# A Minibinder for a Crp/Fnr Family Regulator

A phenylalanine sat on a loop of the target, between an acidic patch and a short run of charged residues. The target was a Crp/Fnr family transcriptional regulator from Alphaproteobacteria, possibly one domain of the full protein, and the binder was a 91-residue minibinder. Every structure was computed, as was every verdict on whether binding rose, fell or held steady; nothing was measured.

Target sequence: MLAQSLAHPRAPAVSRPDGLLNRIGVRMAFAKDEEIYGQGEAANLVYLVATGAVRTSRFLSDGRRPINDFYYPGDIFGLEAESEHTLSAEALSDSLLLVASRSALVAAGGEQALQAMLRDTMVRDLQNTREHLMLLVGKTARQRVSGFLLSLAERSSDPMIELAMGRQDMADYLGLTIETVSRMITDLQNSSLVEFRNCRHFLVCDRRALANIAAG

Starting binder: MIELLRELRRVFRELKRAERELRQLRAERENGGDVDPEEIERKQREVVRLFNRKLEIRKEVSSQGDPLIRLRLDGNIFIIFRDGGVFVIPP

In the starting model, the binder's second helix covered that phenylalanine, Phe59, and reached the target's Glu35 and Glu41. Its first helix ran past the target's Gly63 and Arg65, while its strands lay against Met28 and Leu45. Each mutant was made from the best design so far, the parent sequence, and compared with it.

## The helices over the Phe59 loop

The mutant combining Leu22 to Gln, Lys59 to Ser and Phe81 to Met was set against the parent sequence, and its predicted binding was inferior. In the parent, Leu22 of the first helix had touched the target's Gly63, Lys59 of the second had paired with Glu84, and Phe81 on the second strand had rested on Met28 and Leu45. The mutant could not be placed reliably, so no individual loss could be blamed.

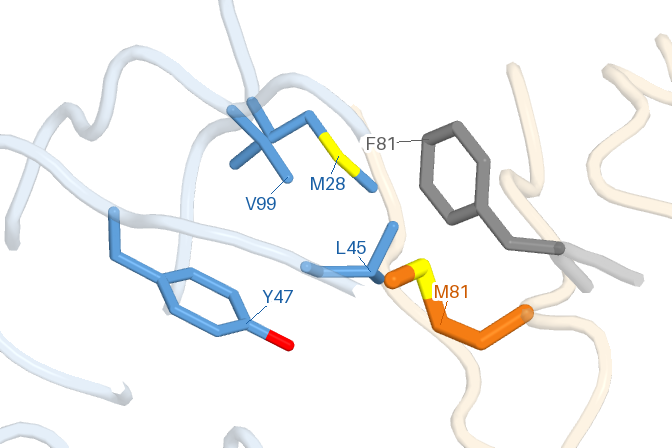
Phe81 to Met, laid onto the parent's pose near Met28, Leu45, Tyr47 and Val99, with the old side chain gray, the new one orange and target residues blue. Each close-up shows one of several predicted models, with close polar atoms joined by dashes; some don't hold up in repeat predictions, and the text doesn't count them.

The binder bearing Lys16 to His, Arg26 to Asn and Phe51 to Leu was predicted to underperform the parent by a wide margin. Lys16 had sat near a like charge, the target's Arg55. Arg26 had hydrogen-bonded to the backbone of Asp62, and Phe51 had packed against Gln39 and Phe59. Shorter side chains may have fallen short of those partners, but no trustworthy pose emerged.

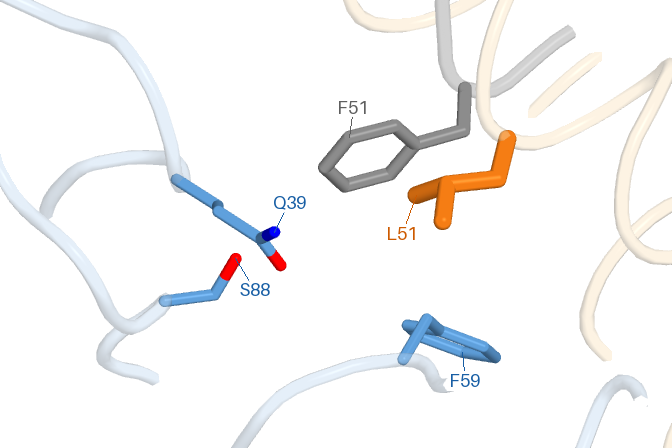
Phe51 to Leu, with the target's Gln39, Phe59 and Ser88.

Following Gln44 to Phe, the complex showed severely impaired binding in the prediction. This second-helix glutamine had lain against the target's Asp62, and the mutant found no dependable placement. A bulky, nonpolar ring was probably a poor neighbor for a carboxylate that prefers water or polar partners.

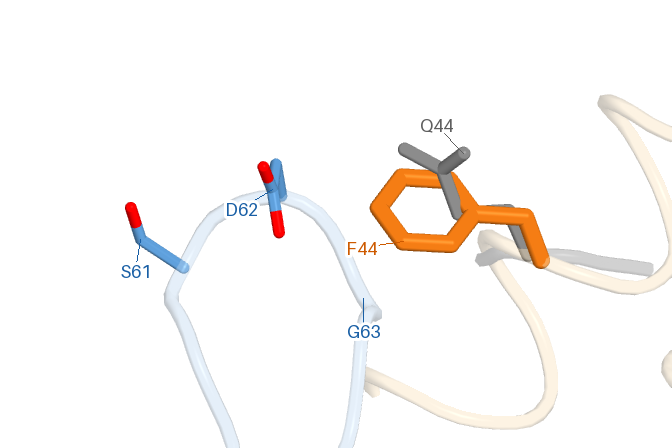
Gln44 to Phe, with the target's Ser61, Asp62 and Gly63.

## The second helix and the acidic patch

The mutant with Val47 to Thr and Lys54 to Glu was computed to bind better than the parent, and replaced it. Threonine, similar in shape to valine, kept the contact with the target's Phe59 but let go of Gly63. Glu54 traded a salt bridge with the target's Glu35 for a like-charge encounter. The binder's Glu19 also gained contact with Phe59. These contacts did not readily explain the gain, and neither substitution could claim it alone.

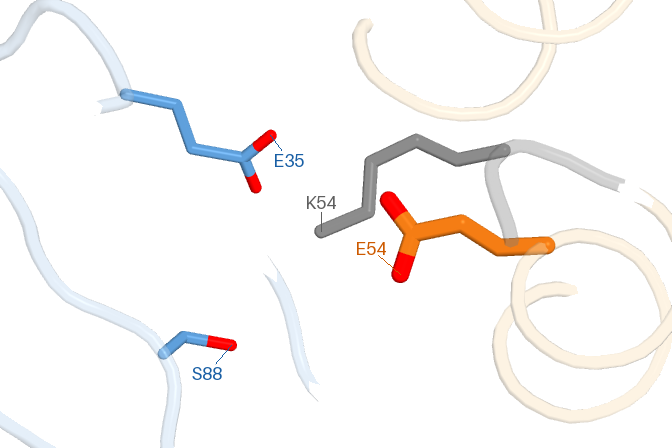
Lys54 to Glu, with the target's Glu35 and Ser88.

The binder carrying Glu19 to Lys, Leu55 to Phe and Leu68 to Gln fell far below the parent in predicted binding. Glu19, on the first helix, had touched the target's Phe59 and formed a salt bridge with Arg65. Leu55 had only grazed Gln39 and Gly40, and Leu68, on the first strand, had no consistent partner. Placing lysine beside Arg65 was the likeliest problem, although the modelled pose was too uncertain to tell.

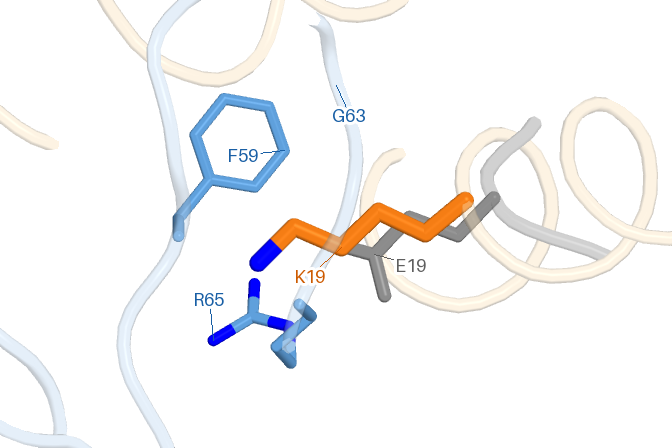
Glu19 to Lys, laid onto the parent's pose, with the target's Phe59, Gly63 and Arg65.

After Arg58 to His, the modelled complex showed improved binding, and the substitution was kept. The second-helix arginine had formed salt bridges with the target's Glu35 and Glu41. Histidine hydrogen-bonded to both instead, while packing against Gly38, Gly40 and Glu41. The pose shifted, and the binder's Phe81 and Phe87 left the target's Leu45. A compact polar ring may have fitted this glycine-rich loop better than a long charged chain.

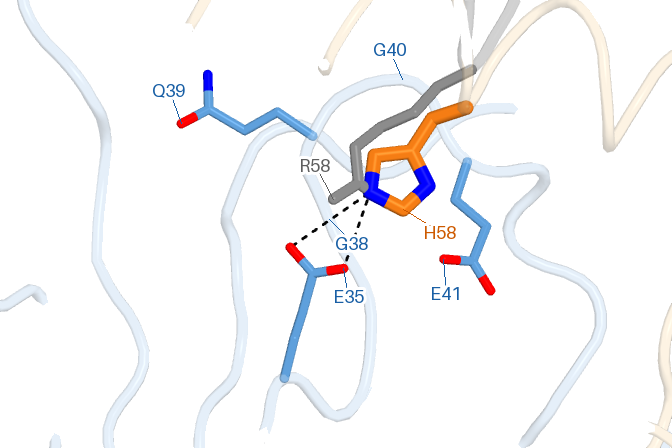
Arg58 to His, with the target's Glu35, Gly38, Gln39, Gly40 and Glu41.

## The margins of the site

Set against the parent, the mutant with Glu30 to Arg, Leu55 to Lys and Leu73 to Pro had superior predicted binding, and all three were carried forward. Glu30, on the first helix, had lacked a steady partner, whereas arginine reached the target's Thr177 and formed a salt bridge with Glu179. The binder's Asn31 also hydrogen-bonded to Glu179. Position 55 moved its contact from the target's Gln39 to Gly40, and Pro73 gave a previously unengaged loop position a contact with Glu34. The new charge pair was an appealing explanation, but it was never isolated.

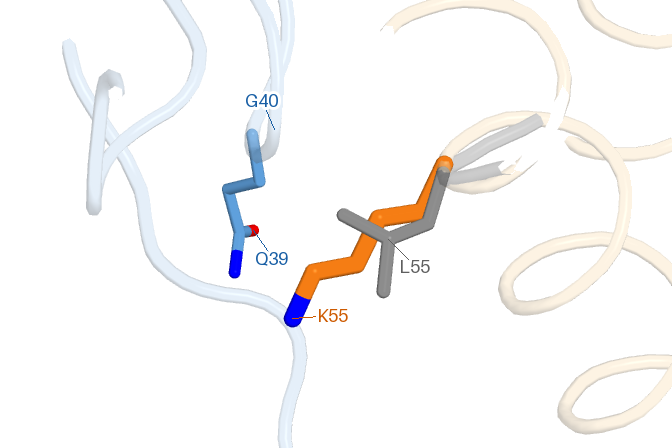
Leu55 to Lys, with the target's Gln39 and Gly40.

The binder bearing Ile79 to Val was predicted to perform like the parent, which was retained. This second-strand position had touched the target's Met28 at the start, but by now neither side chain made a lasting contact. Removing a methyl group there apparently mattered little.

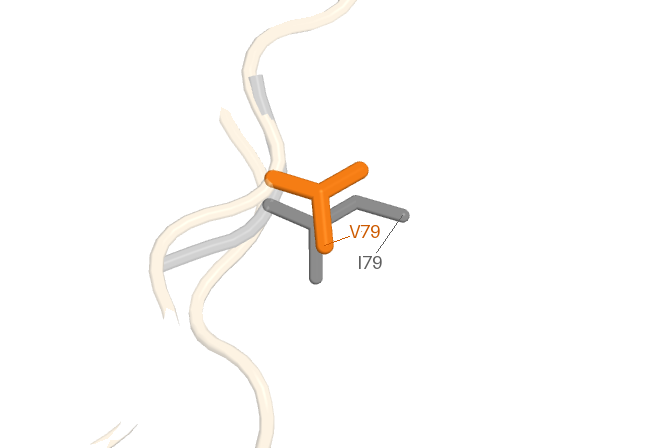
Ile79 to Val, with no target residue close enough to be drawn.

Following Leu22 to Arg, computed binding was impaired. Leucine had packed on the target's Gly63, whereas arginine merely brushed Asp62, Gly63 and Arg64. The binder's Arg26 lost its hydrogen bond to the Asp62 backbone, although Gln44 gained one. Glycine leaves the backbone exposed, and leucine probably covered it more snugly than a flexible, charged side chain could.

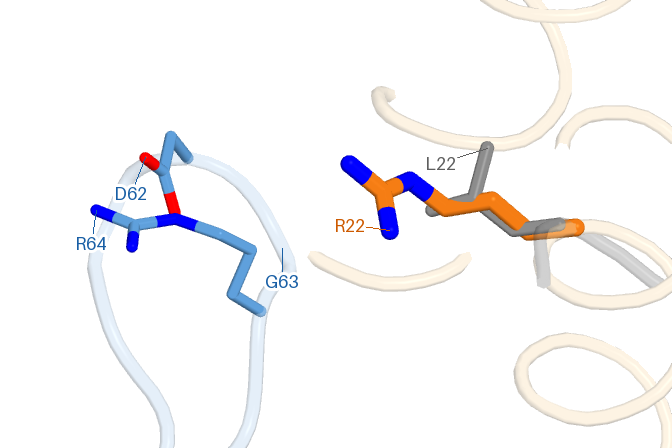
Leu22 to Arg, with the target's Asp62, Gly63 and Arg64.

## The strands and the helical contacts beside them

The Val86 to Ala mutant was indistinguishable from the parent in predicted binding and was not adopted. On the third strand, both side chains touched the target's Val26, so the smaller one seemed sufficient.

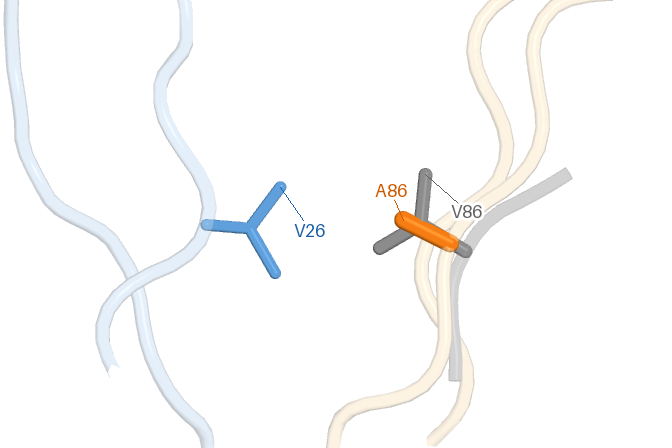
Val86 to Ala, with the target's Val26.

The binder with Phe78 to Tyr and Arg82 to Ile was also expected to perform like the parent, which stayed in place. Position 78, on the second strand, lost its contact with the target's Met28, while the binder's Leu68 picked one up. In the following loop, backbone hydrogen bonds to the target's Ser101 and Ser103 gave way to packing on Ser101. These contacts were either minor or compensated.

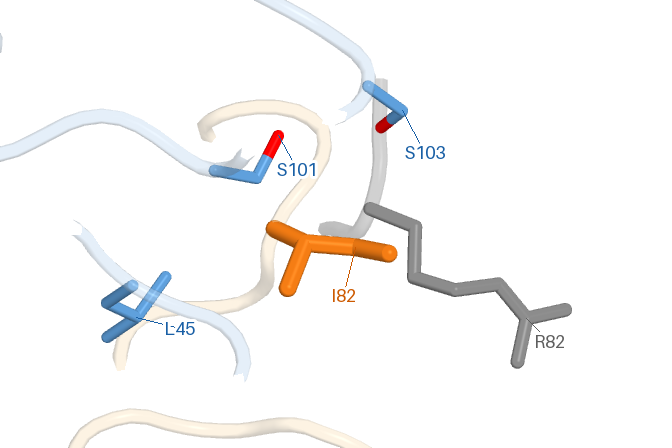
Arg82 to Ile, with the target's Leu45, Ser101 and Ser103.

With His58 to Arg, the complex showed impaired binding in the model, so histidine stayed. The reversal restored salt bridges to the target's Glu35 and Glu41, at the cost of histidine's hydrogen bonds and its packing on Glu41. Histidine had now been favored in two backgrounds, suggesting that fit counted for more than charge at this position.

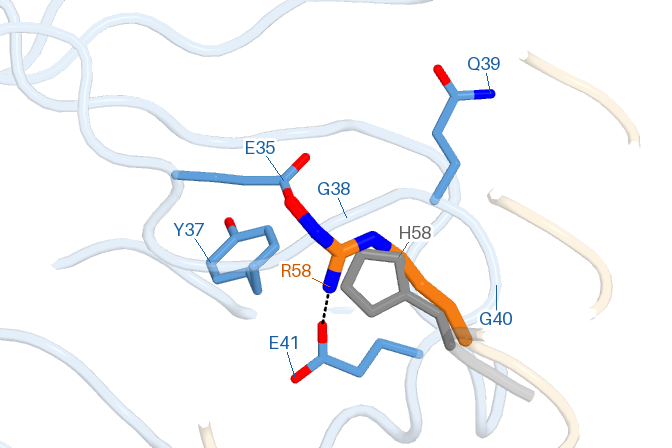
His58 to Arg, with the target's Glu35, Tyr37, Gly38, Gln39, Gly40 and Glu41.

The mutant combining Ile80 to Leu and Asp83 to Gln matched the parent in computed binding and was set aside. On the second strand, leucine kept the contact with the target's Leu45 and exchanged Met28 for Val26 and Val99. Loop position 83 only skimmed the target near Ser101 and Ala104 in either form. This hydrophobic surface seemed to accept either isomer.

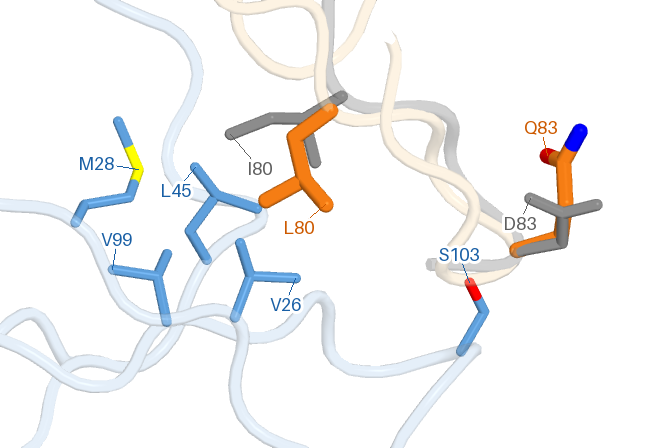
Ile80 to Leu and Asp83 to Gln, with the target's Val26, Met28, Leu45, Val99 and Ser103.

The binder bearing Leu22 to Val, Arg30 to Pro and Arg70 to Lys was predicted to underperform the parent badly, and yielded no credible pose. Leu22 had covered the target's Gly63, and Arg30 had paired with Glu179. Arg70, on the first strand, had bonded to Glu41 and the backbone of Ile36. Proline could neither keep the salt bridge nor sit easily in a helix, though any of the substitutions might have contributed.

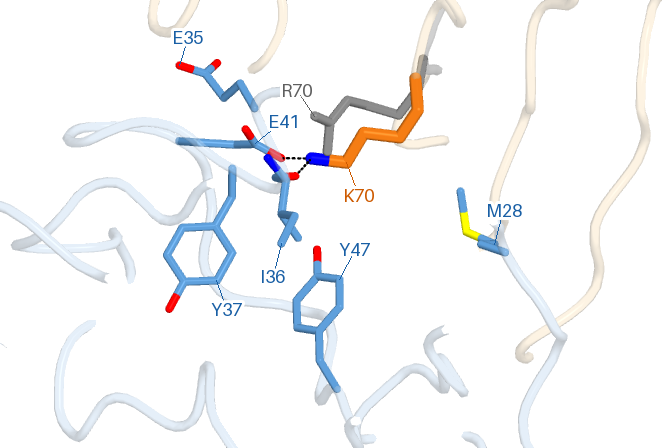
Arg70 to Lys, with the target's Met28, Glu35, Ile36, Tyr37, Glu41 and Tyr47.

## Around the target's acidic loops

Following Ser62 to Lys, predicted binding was impaired. This serine, late in the second helix, had hydrogen-bonded to the backbone of the target's Ala42. Lysine still touched Ala42 and gained a hydrogen bond to Ser83 and a salt bridge with Glu84, but the backbone bond disappeared, as did the contact between the binder's Lys55 and Gly40. A short, well-placed hydrogen bond may have been worth more than those longer reaches.

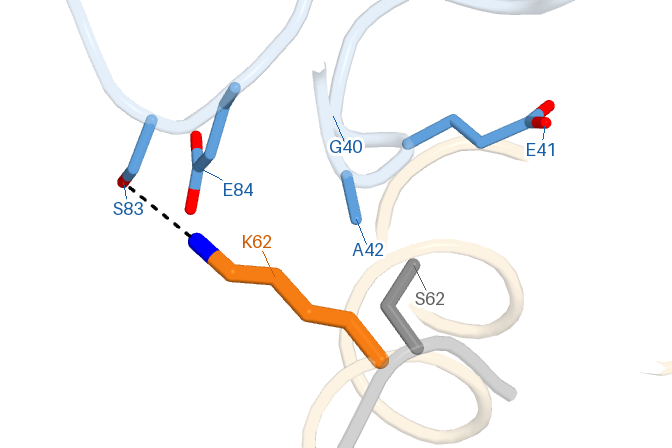
Ser62 to Lys, with the target's Gly40, Glu41, Ala42, Ser83 and Glu84.

The Arg72 to Ala mutant could not be told apart from the parent in modelled binding, and arginine remained. From the first strand, it had hydrogen-bonded to the backbone of the target's Ala29, packed on Phe30 and paired with Glu34. Alanine hardly reached Glu34. The contacts did not explain why so much could be lost at no apparent cost.

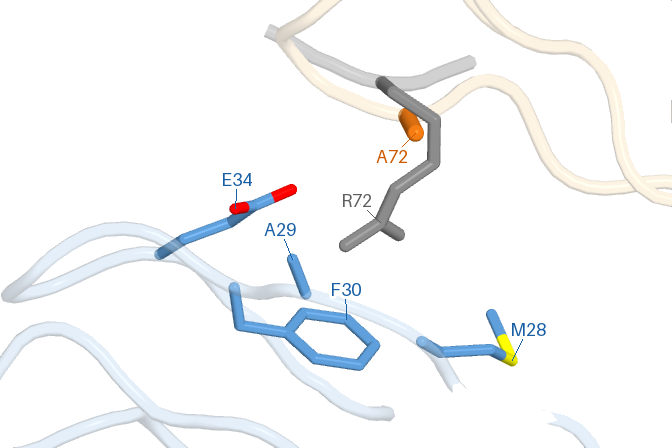
Arg72 to Ala, with the target's Met28, Ala29, Phe30 and Glu34.

The binder carrying Glu19 to Tyr and Ser62 to Thr was computed to perform far worse than the parent, with no reliable placement. Tyrosine could not preserve the salt bridge to the target's Arg65, and threonine added a methyl group where serine had fitted against Ala42. Both replacements of Glu19 had now fared poorly, but always alongside other substitutions.

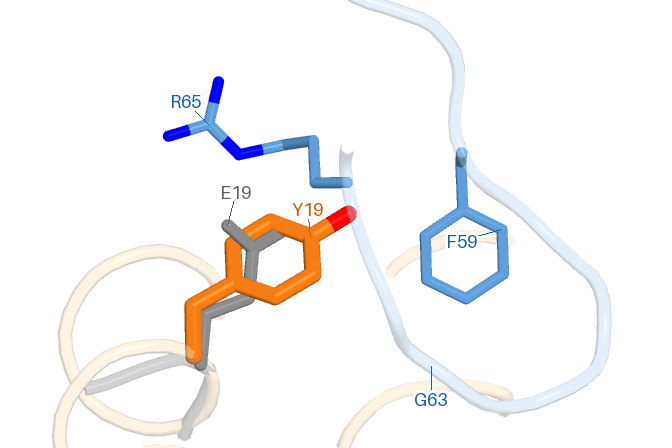
Glu19 to Tyr, with the target's Phe59, Gly63 and Arg65.

After Glu54 to Lys, the complex showed improved predicted binding, and the substitution was kept. Lysine replaced the like-charge encounter with the target's Glu35 with a salt bridge, the probable source of the gain. Elsewhere, the binder's Arg23 paired with Asp172, while Glu19 lost some packing. In hindsight, Thr47 may have driven the earlier joint improvement, although the background had since changed.

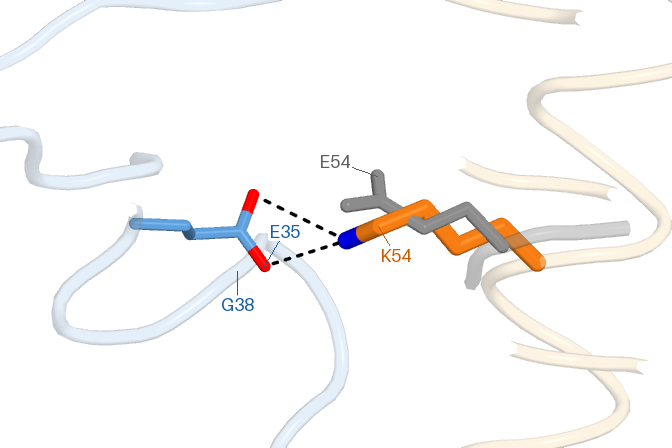
Glu54 to Lys, with the target's Glu35 and Gly38.

## The whole interface

That mutant was the best design overall, with a confidently modelled interface and far better predicted binding than the start. It retained Glu30 to Arg, Val47 to Thr, Leu55 to Lys, Arg58 to His and Leu73 to Pro.

Final binder: MIELLRELRRVFRELKRAERELRQLRAERRNGGDVDPEEIERKQRETVRLFNRKKEIHKEVSSQGDPLIRLRPDGNIFIIFRDGGVFVIPP

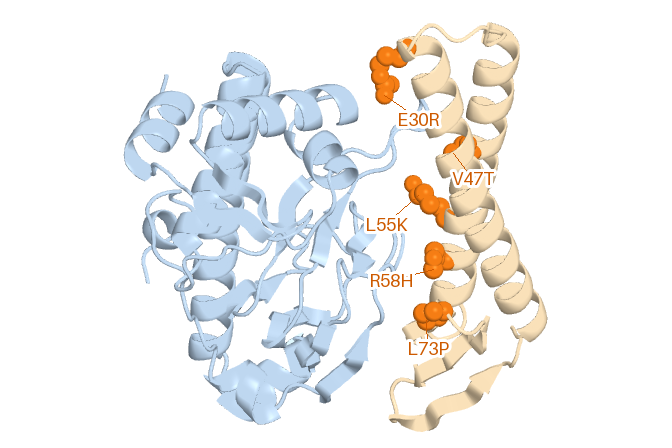
The whole final complex, with the target pale blue, the binder pale orange and the side chains that differ from the start as orange spheres.

The predictions favored a binder whose two helices carried the interface. Single substitutions gave the clearest support for histidine at 58 against the target's Glu41, lysine at 54 facing Glu35, leucine at 22 over Gly63, polar glutamine at 44 beside Asp62, and small serine at 62, which had bonded to Ala42 in earlier models.

With less direct evidence, they favored covering the target's Phe59 with Thr47, Val48 and Phe51, and matching charges along the first helix: Glu19 to the target's Arg65, Arg23 to Asp172, and Arg30 to Glu179. The binder's strands tolerated several substitutions, and their contacts shifted between models.

The predictions argued against an aromatic ring beside the target's Asp62, an acid facing Glu35, and long basic side chains at binder positions 22, 58 and 62. Even on this acidic surface, a salt bridge appeared useful only where the side chain making it also fitted.